# Nanobody substitutions against a bacterial DUF6817 protein

The surface this nanobody covers on its target, a bacterial DUF6817 domain-containing protein, runs from a leucine-rich helix near the N terminus across neighboring helices and loops. All structures and binding outcomes here are computed, not measured.

Target sequence: MEARPILSAASGPLTTLLHHLGAAGVTHSGRTLLEHLAGTAALLRQWGCSEHVAAAGMYHSIYGTNAFSFACQSPQLREEIVAAIGREAEHLVYLFAISHRPSAWLTAFHEGSVVSRLDGSRHPVTGEQLRELIAIECANLVEQGAVAGFVEALLKLPASHRQALISAEVHEGIIQLTEERTK

Starting nanobody: QVQLQESGGGLVQAGGSLRLSCAASERTSSILLMGWFRQGPGKEREFAAAITWSDGSTYYADSVKGRFTISRDNDKNTVYLQMNSLKPDDTAVYYCAALTLGRDSEFYDLFLRLYWGQGTQVTVSS

Computed backbone of the complex, before any changes:
Amino acid sequence: MEARPILSAASGPLTTLLHHLGAAGVTHSGRTLLEHLAGTAALLRQWGCSEHVAAAGMYHSIYGTNAFSFACQSPQLREEIVAAIGREAEHLVYLFAISHRPSAWLTAFHEGSVVSRLDGSRHPVTGEQLRELIAIECANLVEQGAVAGFVEALLKLPASHRQALISAEVHEGIIQLTEERTK
Amino acid sequence: QVQLQESGGGLVQAGGSLRLSCAASERTSSILLMGWFRQGPGKEREFAAAITWSDGSTYYADSVKGRFTISRDNDKNTVYLQMNSLKPDDTAVYYCAALTLGRDSEFYDLFLRLYWGQGTQVTVSS
Repeated sequence: MEARPILSAASGPLTTLLHHLGAAGVTHSGRTLLEHLAGTAALLRQWGCSEHVAAAGMYHSIYGTNAFSFACQSPQLREEIVAAIGREAEHLVYLFAISHRPSAWLTAFHEGSVVSRLDGSRHPVTGEQLRELIAIECANLVEQGAVAGFVEALLKLPASHRQALISAEVHEGIIQLTEERTK
Repeated sequence: QVQLQESGGGLVQAGGSLRLSCAASERTSSILLMGWFRQGPGKEREFAAAITWSDGSTYYADSVKGRFTISRDNDKNTVYLQMNSLKPDDTAVYYCAALTLGRDSEFYDLFLRLYWGQGTQVTVSS
């Protein structure tokens, strides 16, 4: 129930199709896209993130996340997503989509902004928003079992550096889950 | 990229039937589902029907349930909408839609694309 309130609020063409895709329930190792998105949101909740962060996790790939014109073409699409998940969550989804990941997170840490790979515009990012974006990135990767790379590098950082990037709860959640999967 | 080609619209008397089809140009695309939306005069575009590519599950708006039937031909990447017992309120431009999944394993991105057809006019006279 809690993992799915966002999908039940269909407000436009894309959200309607996503709702019906979820009703189909295809598994593959095979999981459906919606099972991946729901799993990403569930990890974020499990890690103590707020509901708007979990909602952004649910929708994190809706704009294509490789910063195609699709992500930025339509005020109507963004309004549809805002209506579904709220302005705060949609803003995280937008920042996630326009960023060249994962390098954008390091840039944002040092500069307080991300640069859109679509048009070069600069978008401010607060420290809290950066932590939220990195949590979404980690949940996306961990849910897919793709921990060799950004997640692994993050876990190897000294605690002082890591604490600026993820909360203690997120850190502990990642460690617990990766230890369970390697057993 | 996916291009959608619709056909089958036209003028029909109330109580009549029409069959719409929509072919997707990319055979190797990871289509998740295809469907139909419609936009009547002065109205918002609204959902009519959809079919999933993986298992053929079908979904209908309440306003068309029992009168419209969506089906597919996976070999041709084509979806069909059989419209029976047509009413003047069914007058609309009908748009084919395809929701596809892309993956970029280098960046660990999963992304969605929603493609639209050009639309085909269906007019139901009383």

Numbering is sequential along each chain, with no antibody scheme applied. Every substitution is in the nanobody, and each trial is compared with the baseline, the best design up to that point.

## Trial 1: Leu99→Ile/Tyr108→Asn

This CDR3 pair is predicted to impair binding. In the baseline, Leu99 rests against target Leu17, and Tyr108 against target Leu141 and Ala146. Altered branching or loss of the ring could loosen these nonpolar contacts, but the variant has no reliable pose to inspect. Both are dropped.

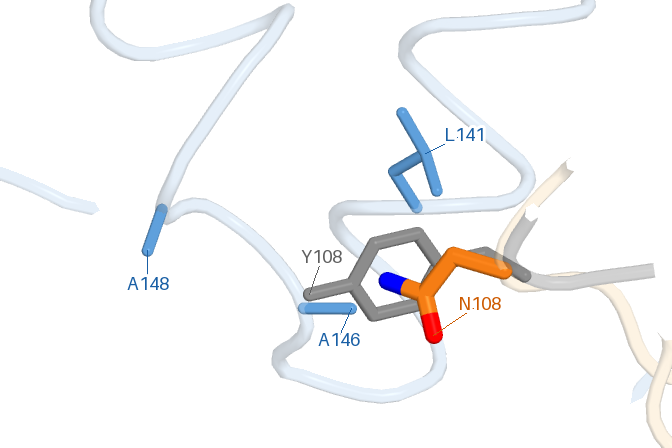
Tyr108→Asn near target Leu141, Ala146 and Ala148, with the old side chain gray, the new one orange and target residues blue. Each close-up shows one of several predicted models, with close polar atoms joined by dashes; the discussion ignores those that don't recur across predictions.

## Trial 2: Asp55→Asn/Tyr108→Trp

Predicted binding is impaired, and the starting design stays. Asp55 in CDR2 only grazes target Ala24, while Tyr108 lies against target Leu141 and Ala146. The larger indole may fit poorly, though an uncertain pose leaves the lost negative charge a possible cause too.

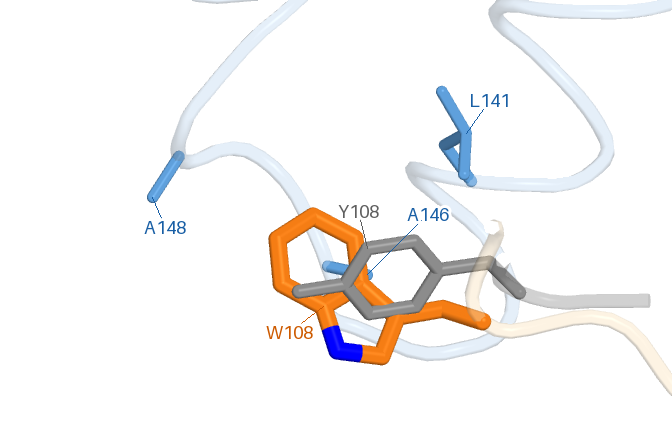
Tyr108→Trp beside target Leu141, Ala146 and Ala148.

## Trial 3: Leu101→Arg/Phe111→Trp

These CDR3 substitutions are predicted to impair binding and are discarded. Leu101 originally meets target Leu33, and Phe111 covers target Gly64. A charge beside leucine or extra bulk near the target backbone could be costly, but the new contacts cannot be established.

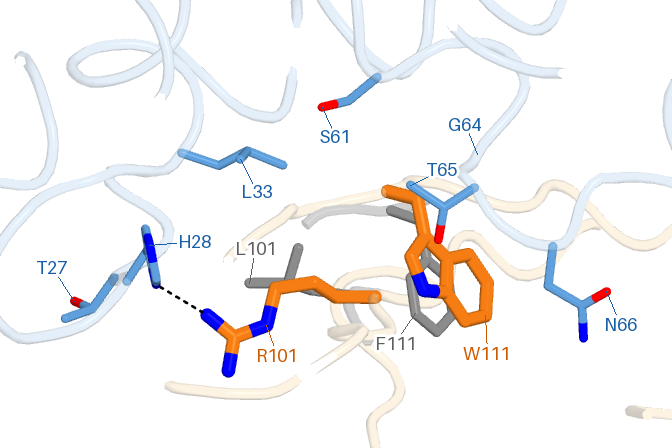
Leu101→Arg/Phe111→Trp with target residues including Leu33, Ser61 and Gly64.

## Trial 4: Leu112→Tyr/Leu114→Met

The pair is predicted to impair binding, so both CDR3 leucines remain. Leu112 sits against target Leu18 and Leu33, and Leu114 against target Leu14. Tyrosine may crowd this aliphatic patch, or flexible methionine may fit less snugly; no dependable pose distinguishes these possibilities.

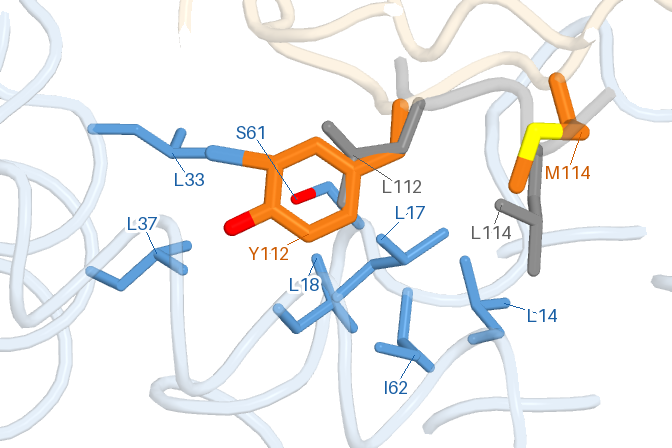
Leu112→Tyr/Leu114→Met among target Leu14, Leu18, Leu33 and Ile62.

## Trial 5: Arg103→Leu/Phe107→Asp

Impaired binding is the prediction, and neither CDR3 substitution is kept. Arg103 has no consistent target partner, whereas Phe107 leans on target His100. The pair removes a ring and makes the loop more negative, but with the variant's placement unresolved, the contacts give no firm explanation.

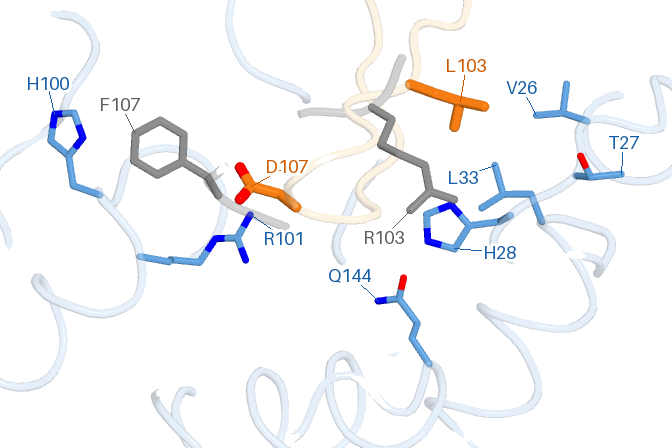
Arg103→Leu/Phe107→Asp with target residues including His100, Arg101 and Gln144.

## Trial 6: Ser54→Glu/Tyr59→Arg

This CDR2 pair is predicted to improve binding and enters the baseline. Ser54 only brushes target Val26, while the longer Glu54 reaches target His28 and hydrogen-bonds to Ser29. Arg59 retains tyrosine's contact with target His20 but gives up Ala23 and a hydrogen bond to the Ala24 backbone. Binder Phe111 also gains target Ser61. The added polar reach may outweigh the losses, though neither substitution is isolated.

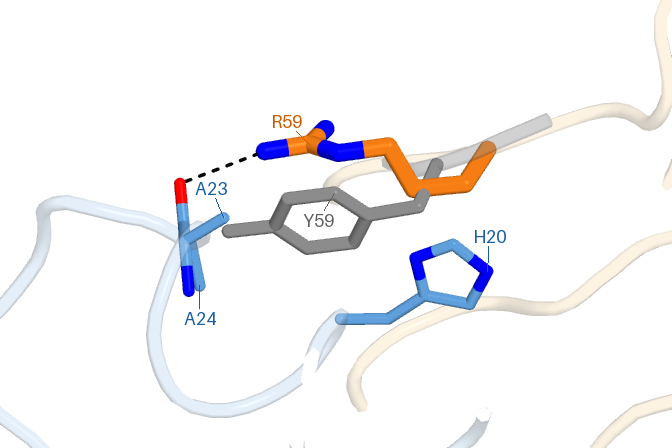
Tyr59→Arg beside target His20, Ala23 and Ala24.

## Trial 7: Leu32→Phe/Tyr115→Glu

Together these are predicted to impair binding, leaving the trial 6 baseline in place. Leu32 in CDR1 nestles against target Leu21 and Ser29, where a ring may be too large. Tyr115 makes no persistent target contact but could support CDR3. The variant's pose is too uncertain to test either idea.

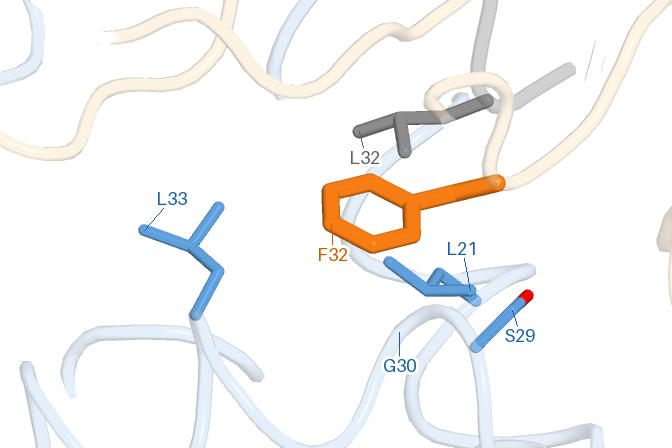
Leu32→Phe near target Leu21, Ser29 and Leu33.

## Trial 8: Phe107→Asp/Tyr108→Asn

Predicted binding is essentially unchanged, and the pair is not adopted. Phe107 lies against target His100 and Arg101; Asp107 instead forms a salt bridge with Arg101 and a hydrogen bond to the Asn66 backbone. Asn108 hydrogen-bonds to target Gln144 but loses tyrosine's contacts with Asn140, Leu141 and Ala146. Binder Glu54 also loses its bond to target Ser29.

Polar gains seem to offset the lost packing. The earlier setbacks involving these substitutions may therefore reflect their partners or the different baseline.

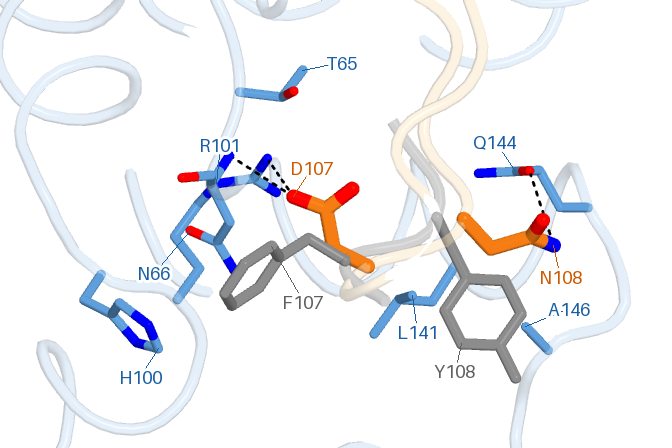
Phe107→Asp/Tyr108→Asn with target Asn66, His100, Arg101, Leu141 and Gln144.

## Trial 9: Ser57→Lys/Leu110→Tyr

This combination is predicted to improve binding, and both substitutions carry forward. In CDR2, Ser57 skims target Ala24, whereas Lys57 reaches Val26. In CDR3, Tyr110 preserves leucine's contacts with target Leu33 and His36 and its backbone hydrogen bond to Ser61, while adding Thr32.

Nearby, binder Leu101 gains target Ser29 and Arg103 bonds to target Gln144, although binder Phe111 and Leu112 lose target Ser61 and Ile62, respectively. Wider coverage by the larger side chains plausibly helps.

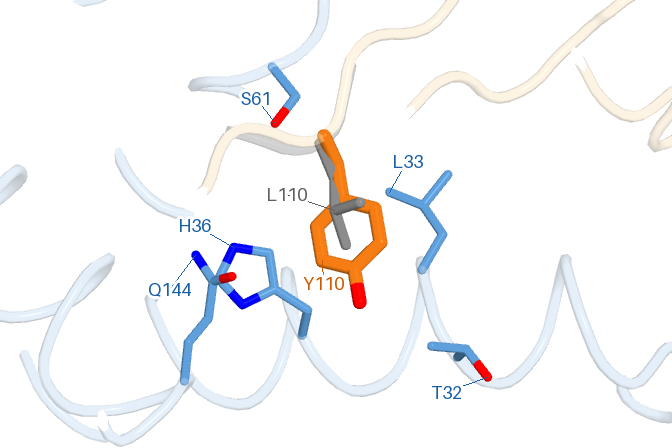
Leu110→Tyr among target Thr32, Leu33, His36 and Ser61.

## Trial 10: Leu33→Gly/Tyr110→Arg

These substitutions are predicted to impair binding severely and are rejected. Binder Leu33, in CDR1, contacts target Leu17 and Leu21, and glycine removes that side chain altogether. Arginine replaces the ring beside target Leu33 and His36 with a charge. Either could undermine packing, and no credible pose emerges.

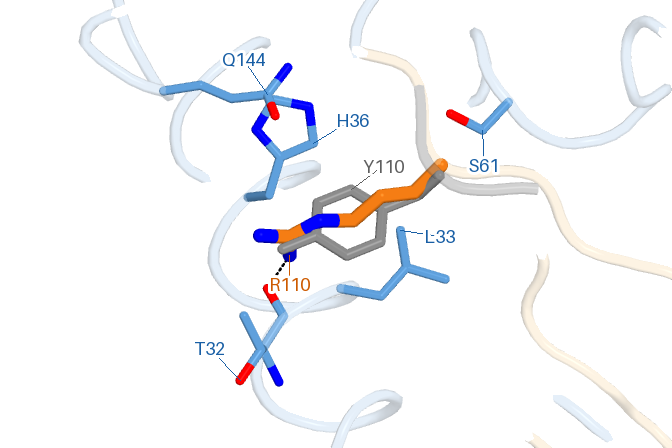
Tyr110→Arg near target Thr32, Leu33, His36 and Ser61.

## Trial 11: Lys57→Asn/Leu99→Ile

Predicted binding is greatly impaired, with no trustworthy pose, so the baseline holds. Asparagine may fall short of target Val26, which Lys57 reaches. Leu99 now only lightly touches target Leu14, Leu17 and Leu18. Isoleucine also featured in the trial 1 setback, suggesting that its β-branch disturbs CDR3, but it is never tested alone.

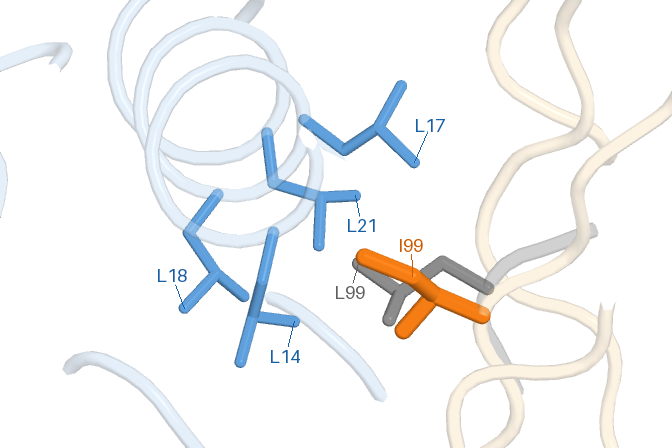
Leu99→Ile beside target Leu14, Leu17, Leu18 and Leu21.

## Trial 12: Leu33→Trp/Arg59→His

The pair is predicted to impair binding sharply and is set aside. Tryptophan may overfill binder Leu33's site against target Leu17 and Leu21, while histidine shortens the side chain meeting target His20. The new arrangement is undetermined. Alongside trial 10, this suggests that position 33 needs intermediate bulk, although both trials include another substitution.

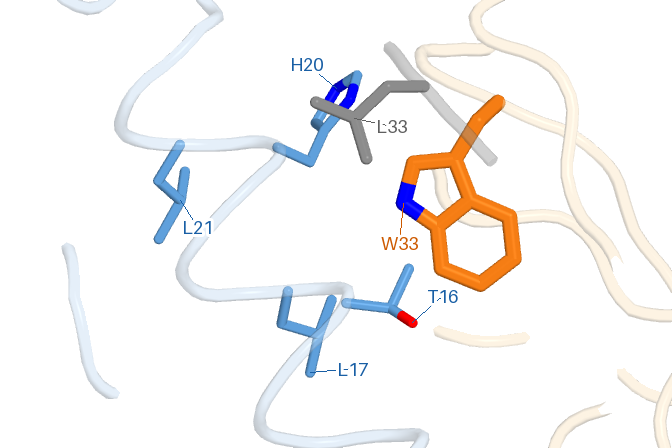
Leu33→Trp near target Leu17, His20 and Leu21.

## Trial 13: Ala97→Ser/Tyr110→Ser

A large impairment of binding is predicted, and the trial 9 baseline stands. Ala97, at the base of CDR3, has only marginal contact with target Leu17. Serine at 110 probably cannot span target Thr32, Leu33 and His36 as tyrosine does. Lacking a reliable pose, a contribution from the new hydroxyl at 97 cannot be excluded.

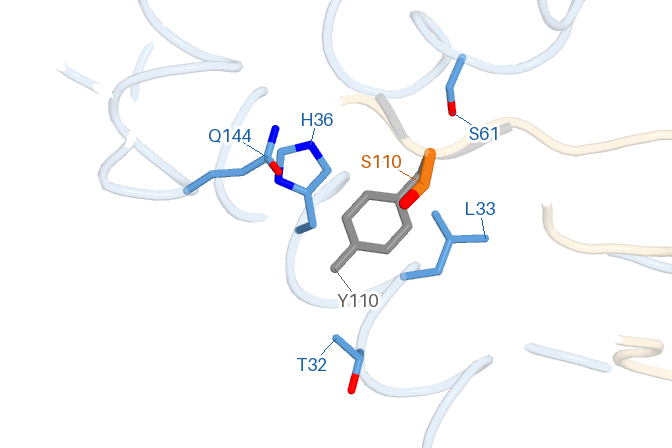
Tyr110→Ser near target Thr32, Leu33 and His36.

## Trial 14: Thr52→Met/Leu112→Pro

This pair is predicted to improve binding substantially and becomes the baseline. In CDR2, Thr52 touches target Thr27, whereas Met52 settles against Leu21 and Ala24. Pro112 keeps target Leu33 and exchanges Leu18 for Ile62.

Binder Phe47 gains target Leu17, Lys57 hydrogen-bonds to the target Ala24 backbone, and Tyr110 trades target Leu33 for Gln144. Methionine may extend the hydrophobic contact while proline stiffens CDR3, but their contributions cannot be separated.

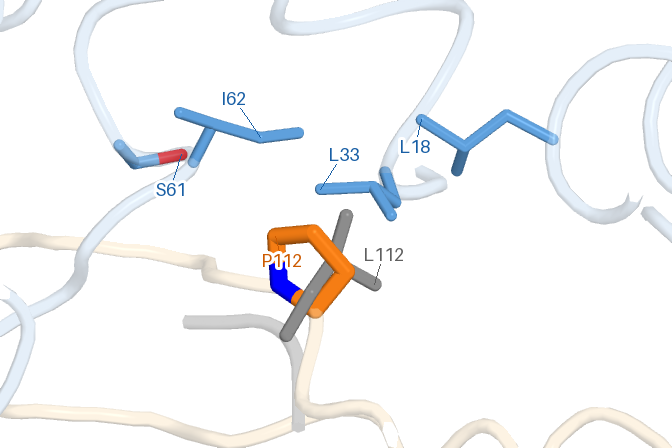
Leu112→Pro among target Leu18, Leu33, Ser61 and Ile62.

## Trial 15: Phe107→Tyr/Phe111→Tyr

Adding these hydroxyls leaves predicted binding about the same, so the phenylalanines stay. Tyr107 retains target His100 and Arg101, including its backbone hydrogen bond, but loses Arg117. Tyr111 still covers target Ser61 and Gly64. Binder Arg113 gains target Ser69, while Asp104 loses target Thr65. Neither hydroxyl finds an evident partner, consistent with the rings doing the work.

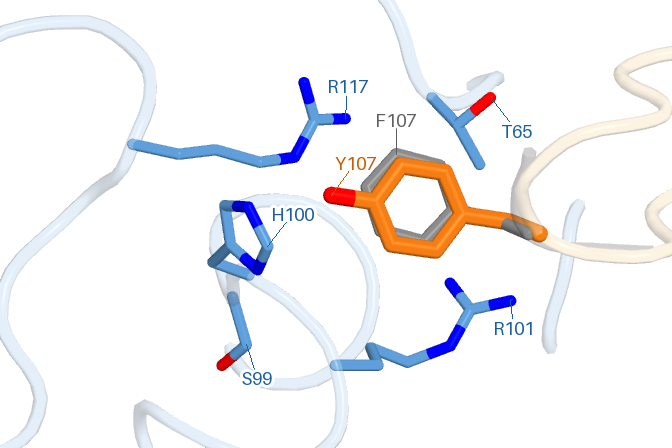
Phe107→Tyr beside target His100, Arg101 and Arg117.

## The resulting design

The best design is that of trial 14, carrying Thr52→Met/Ser54→Glu/Ser57→Lys/Tyr59→Arg/Leu110→Tyr/Leu112→Pro. Its interface is confidently modelled, and it is predicted to bind far better than the start.

Final nanobody: QVQLQESGGGLVQAGGSLRLSCAASERTSSILLMGWFRQGPGKEREFAAAIMWEDGKTRYADSVKGRFTISRDNDKNTVYLQMNSLKPDDTAVYYCAALTLGRDSEFYDYFPRLYWGQGTQVTVSS

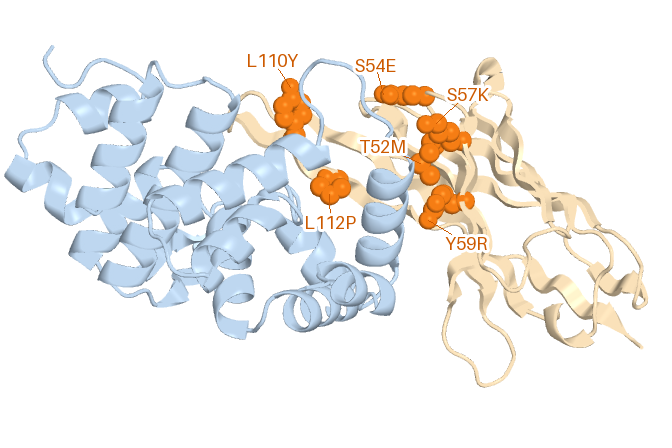
The final complex, with the target pale blue, the binder pale orange and side chains differing from the start as orange spheres.

## What the predictions favor

The predictions favor nonpolar cover over the target's leucines. Binder Leu32, Leu33, Met52 and Leu99, with framework Phe37 and Phe47, cover the patch around target Leu17 and Leu21. Binder Leu114 and Trp116 take the Pro13–Leu14 end, while Leu101 and compact Pro112 meet target Leu33.

Around this core, long polar side chains are favored at binder 57 and 59, bonding to the target Ala24 backbone and His20. Glu54 is retained, but its early contacts do not persist. Binder Arg103, Asp104 and Asp109 pair with target Gln144, Thr65 and Arg101, respectively. Tyrosine suits position 110 beside target His36, and either phenylalanine or tyrosine suits 111 over Gly64. Positions 107 and 108 accept aromatic packing or a joint polar replacement.

With the caution that every substitution comes paired, the predictions argue against glycine or tryptophan at binder 33, isoleucine at 99, serine or arginine at 110, and bulkier rings at 32, 108, 111 and 112.